Antibody variants against archaeal 30S ribosomal protein S8

Target, 30S ribosomal protein S8: MAQFDHLASMLNHIINSKRVRKHECQFRPSNKLLVKVLEIMKDGGYIEEVKQVKDSRGGAIGIKLGKLNFCKAIKPRFNVKKENFDKYVRRYLPSRNLGIIIVSTTKGLMTHEEAIEQNLGGRLLAFCY

Starting Fv, with the heavy (HC) and light (LC) chains each numbered sequentially: VH: QVQLVQSGAEVKKPGSSVKVSCKASGGISDSYSTSWVRQAPGQGLEYLGWIRSISGATKYNEKFKGRVTITADKSTSTAYMELSSLRSEDTAVYYCARLDFSADEDEDDEEYWGQGTMVTVSS VL: DVVMTQSPLSLPVTLGQPASISCRSSQSLFSKYGTTNLYWFQQRPGQSPRRLIYKVSKRASGVPDRFSGSGSGTDFTLKISRVEAEDVGVYYCMQDLQLPYTFGQGTKLEIK

All structures and binding effects here are computed estimates that no experiment has tested.

1. Problem: With the starting Fv as the template, what do HC D108V and LC K55Y do? Solution: Predicted affinity is about unchanged, and the template stays. LC K55 forms a salt bridge with target D86 but lies near the positive target R90. Tyrosine removes that repulsion while reducing the bridge to a hydrogen bond, so the effects may cancel. HC position 108 makes no stable target contact either way.

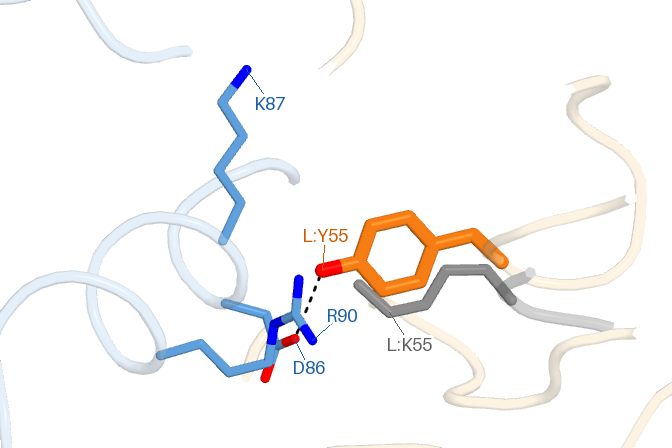
LC K55Y near target D86, K87 and R90, with the old side chain gray, the new one orange and target residues blue. Throughout, dashed lines are the polar contacts of just the one model drawn; some don't hold up in repeat predictions, and the text doesn't count them.

2. Problem: How does HC S31D, in CDR-H1, fare? Solution: Predicted affinity increases, and this variant becomes the template. Serine only grazes target R91, whereas aspartate forms a salt bridge with this helical residue. The charge pair apparently outweighs contacts lost elsewhere, including hydrogen bonds from CDR-H3 to target N84 and K87.

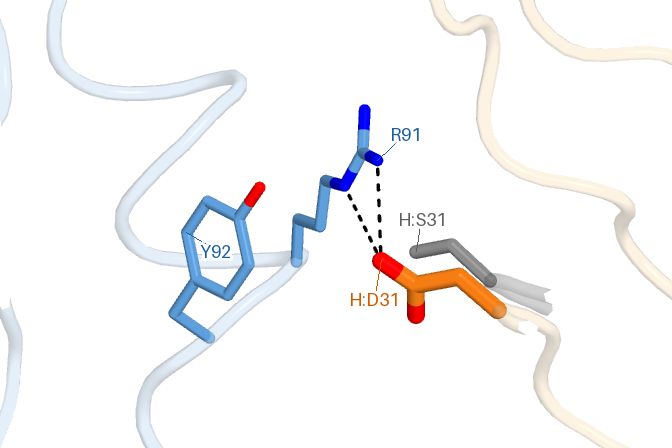
HC S31D with target R91 and Y92.

3. Problem: What follows from combining HC E105M with LC K32Q and Y33N? Solution: The variant is far inferior by the score and is dropped. In the template's CDR-L1, K32 forms a salt bridge with target E113, while Y33 rests against target D86, V89, R96, H112 and I116 and makes several hydrogen bonds. Losing that charge and ring is a plausible cause, but the variant cannot be placed reliably on the target, and HC E105M may contribute.

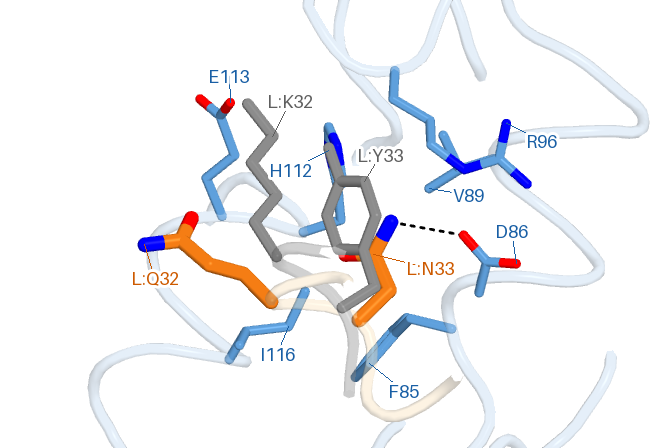
LC Y33N and K32Q with target D86, V89, R96, H112, E113 and I116.

4. Problem: What is the effect of LC T35K, in CDR-L1? Solution: Predicted affinity decreases, so threonine stays. It hydrogen-bonds to target D86, whereas lysine lies against D86 but bonds to target N84 and the E83 backbone. No salt bridge forms, suggesting that a short hydroxyl side chain fits this acidic spot better than a long positive one.

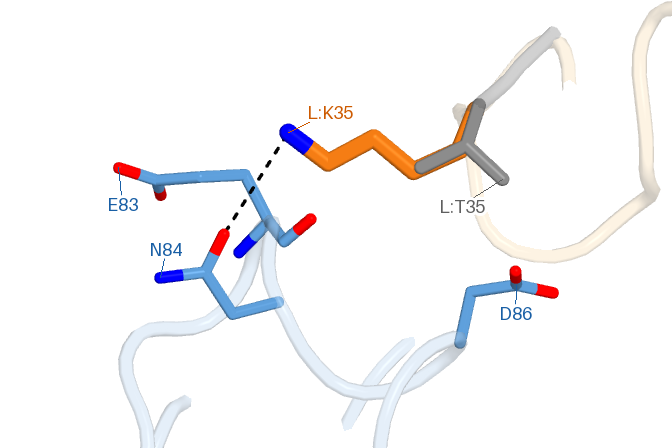
LC T35K with target E83, N84 and D86.

5. Problem: CDR-H3 receives HC F101Y and A103D. What happens? Solution: The modelled interface improves, and both substitutions enter the template. Either ring at HC 101 lies against target R91. HC A103 hardly reaches the target, but aspartate contacts F78 there and adds another salt bridge to R91. That seems the likelier source of the gain, although neither substitution is tested alone.

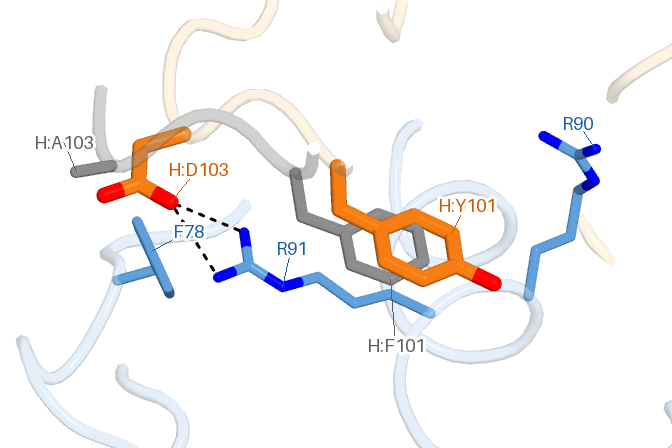
HC A103D and F101Y with target F78, R90 and R91.

6. Problem: How do HC Y101A, D103G and D104A compare with the template? Solution: They come out far behind in the prediction and are discarded. Target R91 loses both the ring of HC Y101 and the salt bridge from HC D103, and glycine only brushes target F78. HC A104 keeps the backbone hydrogen bond to target K87, so the losses around R91 probably matter most.

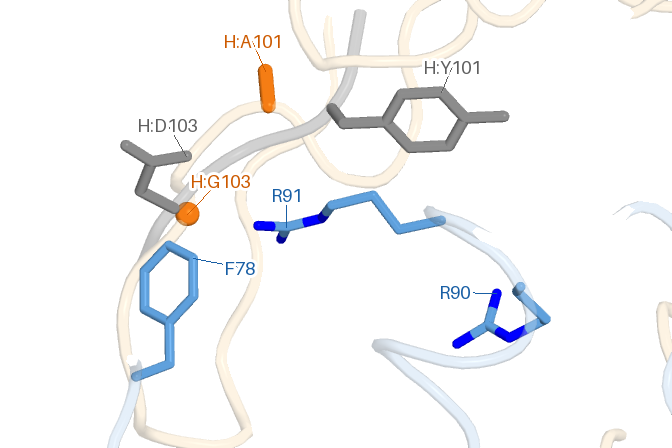
HC D103G and Y101A with target F78, R90 and R91.

7. Problem: What results from HC E105P with LC F30L and V56A? Solution: The set is predicted to be tolerated, without benefit, and the template stays. In CDR-H3, proline remains against target N84 but gives up glutamate's hydrogen bonds to target N84 and Y88. A new bond from the HC D103 backbone to Y88 may compensate. Neither LC position steadily touches the target.

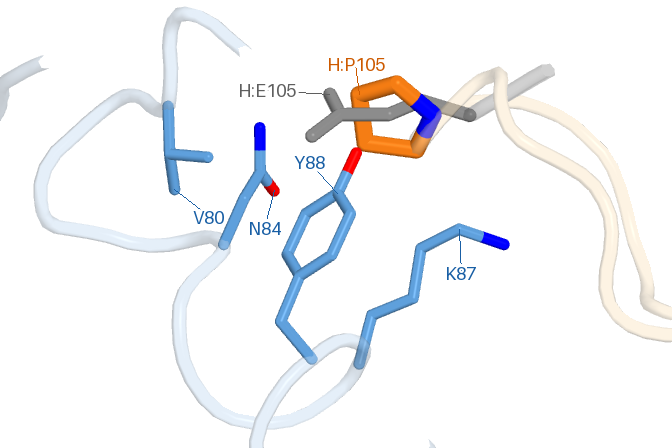
HC E105P with target V80, N84, K87 and Y88.

8. Problem: What do LC S31E and Y33F do in CDR-L1? Solution: The modelled interface deteriorates, and neither is kept. Phenylalanine still meets target D86, V89 and I116, but tyrosine's hydrogen bonds to target H112, E113 and the R96 backbone disappear. Glutamate also puts negative charge beside target D86, where serine made only glancing contact. Either the missing hydroxyl or the repulsion could be responsible.

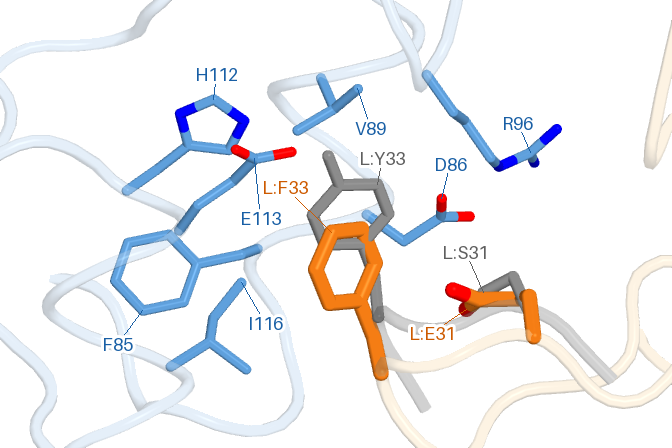
LC Y33F and S31E with target D86, V89, R96, H112, E113 and I116.

9. Problem: How does LC N37Y, also in CDR-L1, perform? Solution: It is predicted to be damaging, so the template stands. Asparagine hydrogen-bonds to target R96, while tyrosine bonds to and presses against both R96 and target D86. However, LC K32 and T35 lose their own hydrogen bonds to those residues, suggesting that the ring crowds its neighbours.

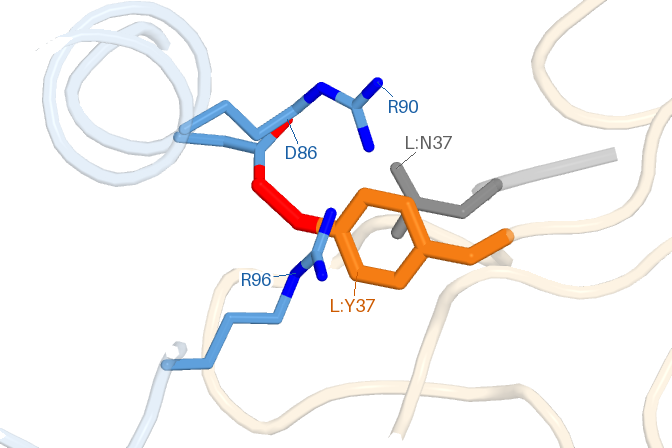
LC N37Y with target D86, R90 and R96.

10. Problem: Where does a variant with HC S102A, HC E105P and LC Q98E stand? Solution: It comes out about level in the prediction and is not adopted. HC 102 bonds to target K87 through its backbone, which alanine preserves. Proline again sheds glutamate's hydrogen bonds as HC D103 gains one to target Y88. LC 98 has no lasting target contact, and a few losses elsewhere bring no evident net cost.

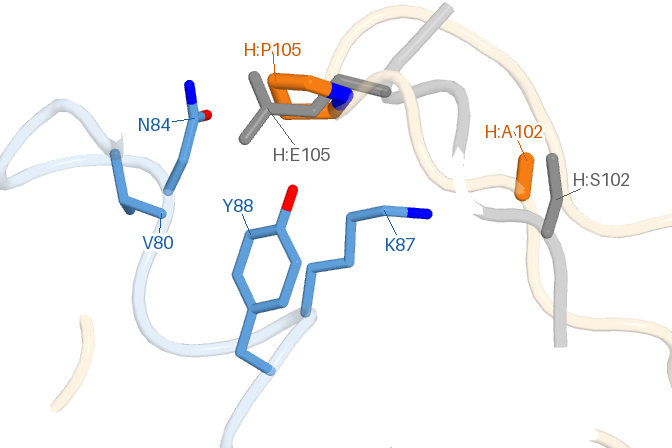
HC E105P and S102A with target V80, N84, K87 and Y88.

11. Problem: What if HC S102A and E105P come with LC N37A instead? Solution: This variant is superior by the score and becomes the template. HC P105 now rests against target K87 as well as N84, while LC A37 gives up the hydrogen bond to target R96. Comparison with variant 10 suggests that a small residue at LC 37 helps, perhaps by leaving room around R96, although the absence of LC Q98E is also a difference.

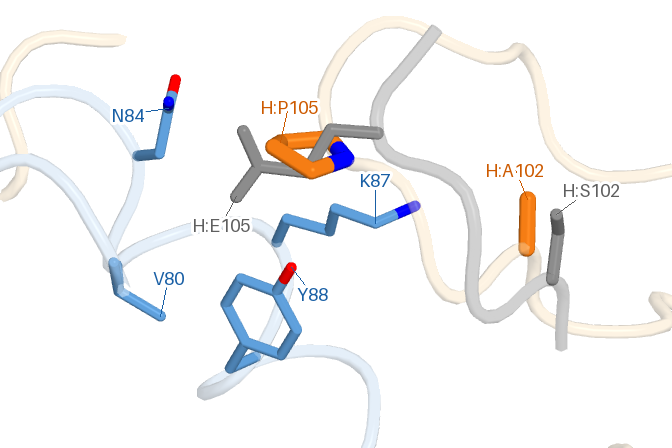
HC E105P and S102A beside target V80, N84, K87 and Y88.

12. Problem: What does HC E110P do in CDR-H3? Solution: Predicted affinity decreases, and glutamate is retained. Neither residue makes a stable target contact, though LC K32 loses its bond to the target R96 backbone. The contacts offer no direct explanation, but proline may alter the loop's shape.

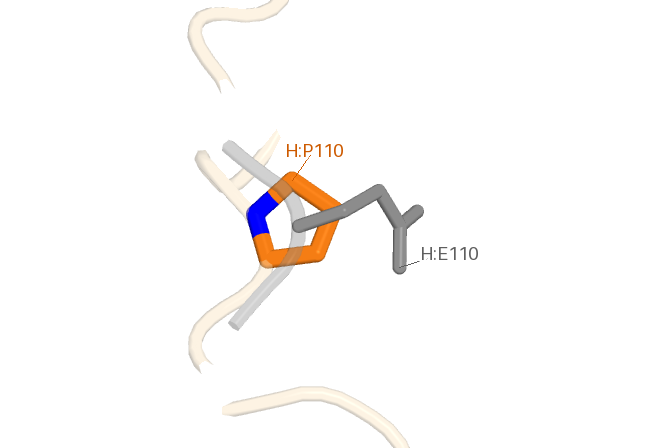
HC E110P, with no target residue close enough to draw.

13. Problem: How does LC A60S, in CDR-L2, affect the design? Solution: The modelled interface is about as good as before, and alanine stays. Neither side chain engages the target, which fits a neutral result. Elsewhere, HC D109 gains a salt bridge with target R90, while HC P105 loses its packing against target K87.

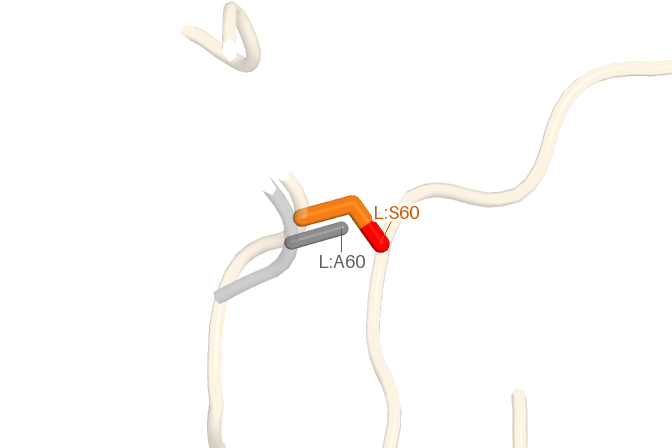
LC A60S, with no target residue near enough to show.

14. Problem: What comes of HC T34V, HC P105E and LC L99F? Solution: The combination is predicted to be advantageous and becomes the template. Where proline lay against target N84 and K87, the restored glutamate packs and hydrogen-bonds along target K81, N84 and Y88. This network may help, but exchanging glutamate for proline was neutral in variants 7 and 10. HC V34 and LC F99 could therefore contribute indirectly, despite making no steady contact with the target.

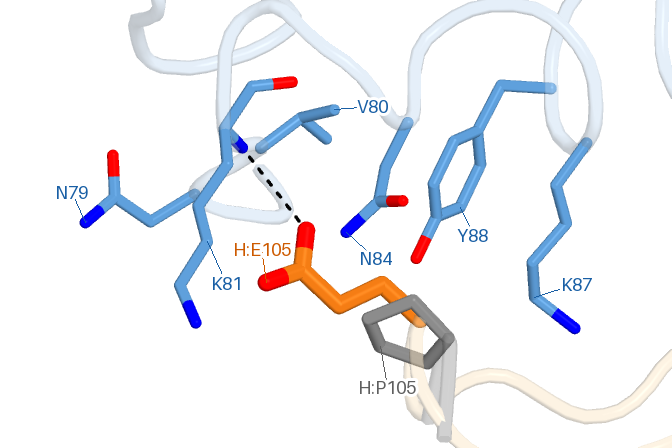
HC P105E with target K81, N84, K87 and Y88.

15. Problem: How does HC W50L fare together with LC A37Q and L97W? Solution: Predicted affinity decreases sharply, and the template is kept. In CDR-H2, leucine loses tryptophan's packing against target P94. LC Q37 gains a hydrogen bond to target D86, and LC W97 settles against target R96, which LC S31 no longer packs against. The lost P94 contact and crowding near R96 are both plausible causes that this variant cannot separate.

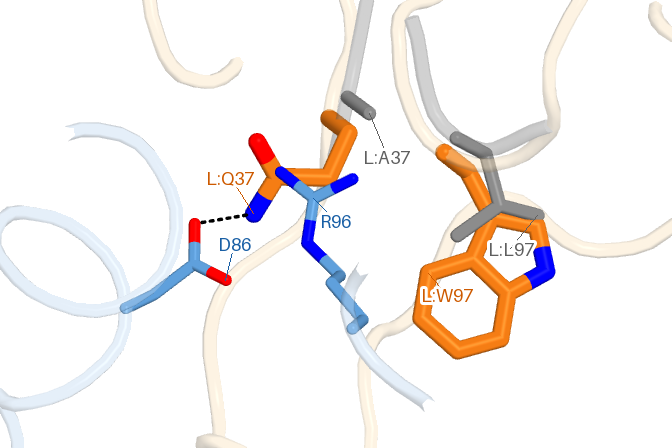
LC A37Q and L97W with target D86 and R96.

The best design is variant 14, which comes out far ahead of the start in the prediction and has a confidently modelled interface. It carries HC S31D, T34V, F101Y, S102A and A103D, with LC N37A and L99F.

Final sequence: VH: QVQLVQSGAEVKKPGSSVKVSCKASGGISDDYSVSWVRQAPGQGLEYLGWIRSISGATKYNEKFKGRVTITADKSTSTAYMELSSLRSEDTAVYYCARLDYADDEDEDDEEYWGQGTMVTVSS VL: DVVMTQSPLSLPVTLGQPASISCRSSQSLFSKYGTTALYWFQQRPGQSPRRLIYKVSKRASGVPDRFSGSGSGTDFTLKISRVEAEDVGVYYCMQDLQFPYTFGQGTKLEIK

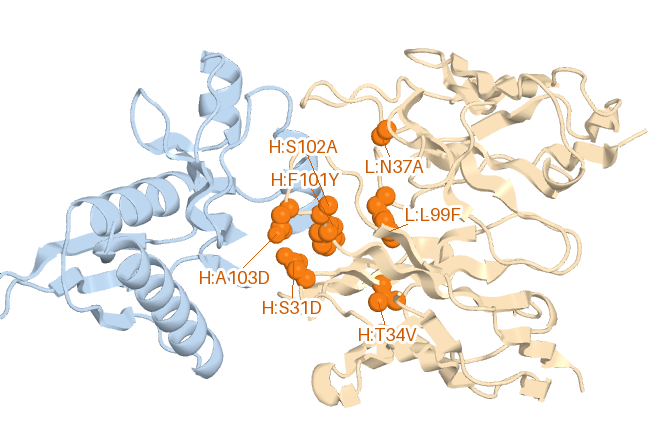
The final complex, with the target pale blue, the binder pale orange and side chains that differ from the start as orange spheres.

The predictions favor a binder that meets the target's basic helix with acidic and aromatic side chains. HC D31 and D103 pair with target R91, a ring at HC 101 lies against it, and HC D109 and LC D96 between them engage target K87, R90 and R96. HC W50 covers target P94, while HC R52 bonds to the nearby target backbone. HC 102 works through its own backbone and can be alanine. HC 105 accepts proline, though glutamate makes richer contacts.

On the light chain, the predictions favor K32 opposite target E113, tyrosine with its hydroxyl at 33, a short hydrogen-bonding residue at 35 for target D86, and probably a small residue at 37. They argue against stripping rings and charges from these sites, adding bulk around target D86 and R96, placing proline at HC 110 and, less certainly, putting an acid at LC 31. Extra contacts do not by themselves raise predicted affinity, particularly when they displace existing ones.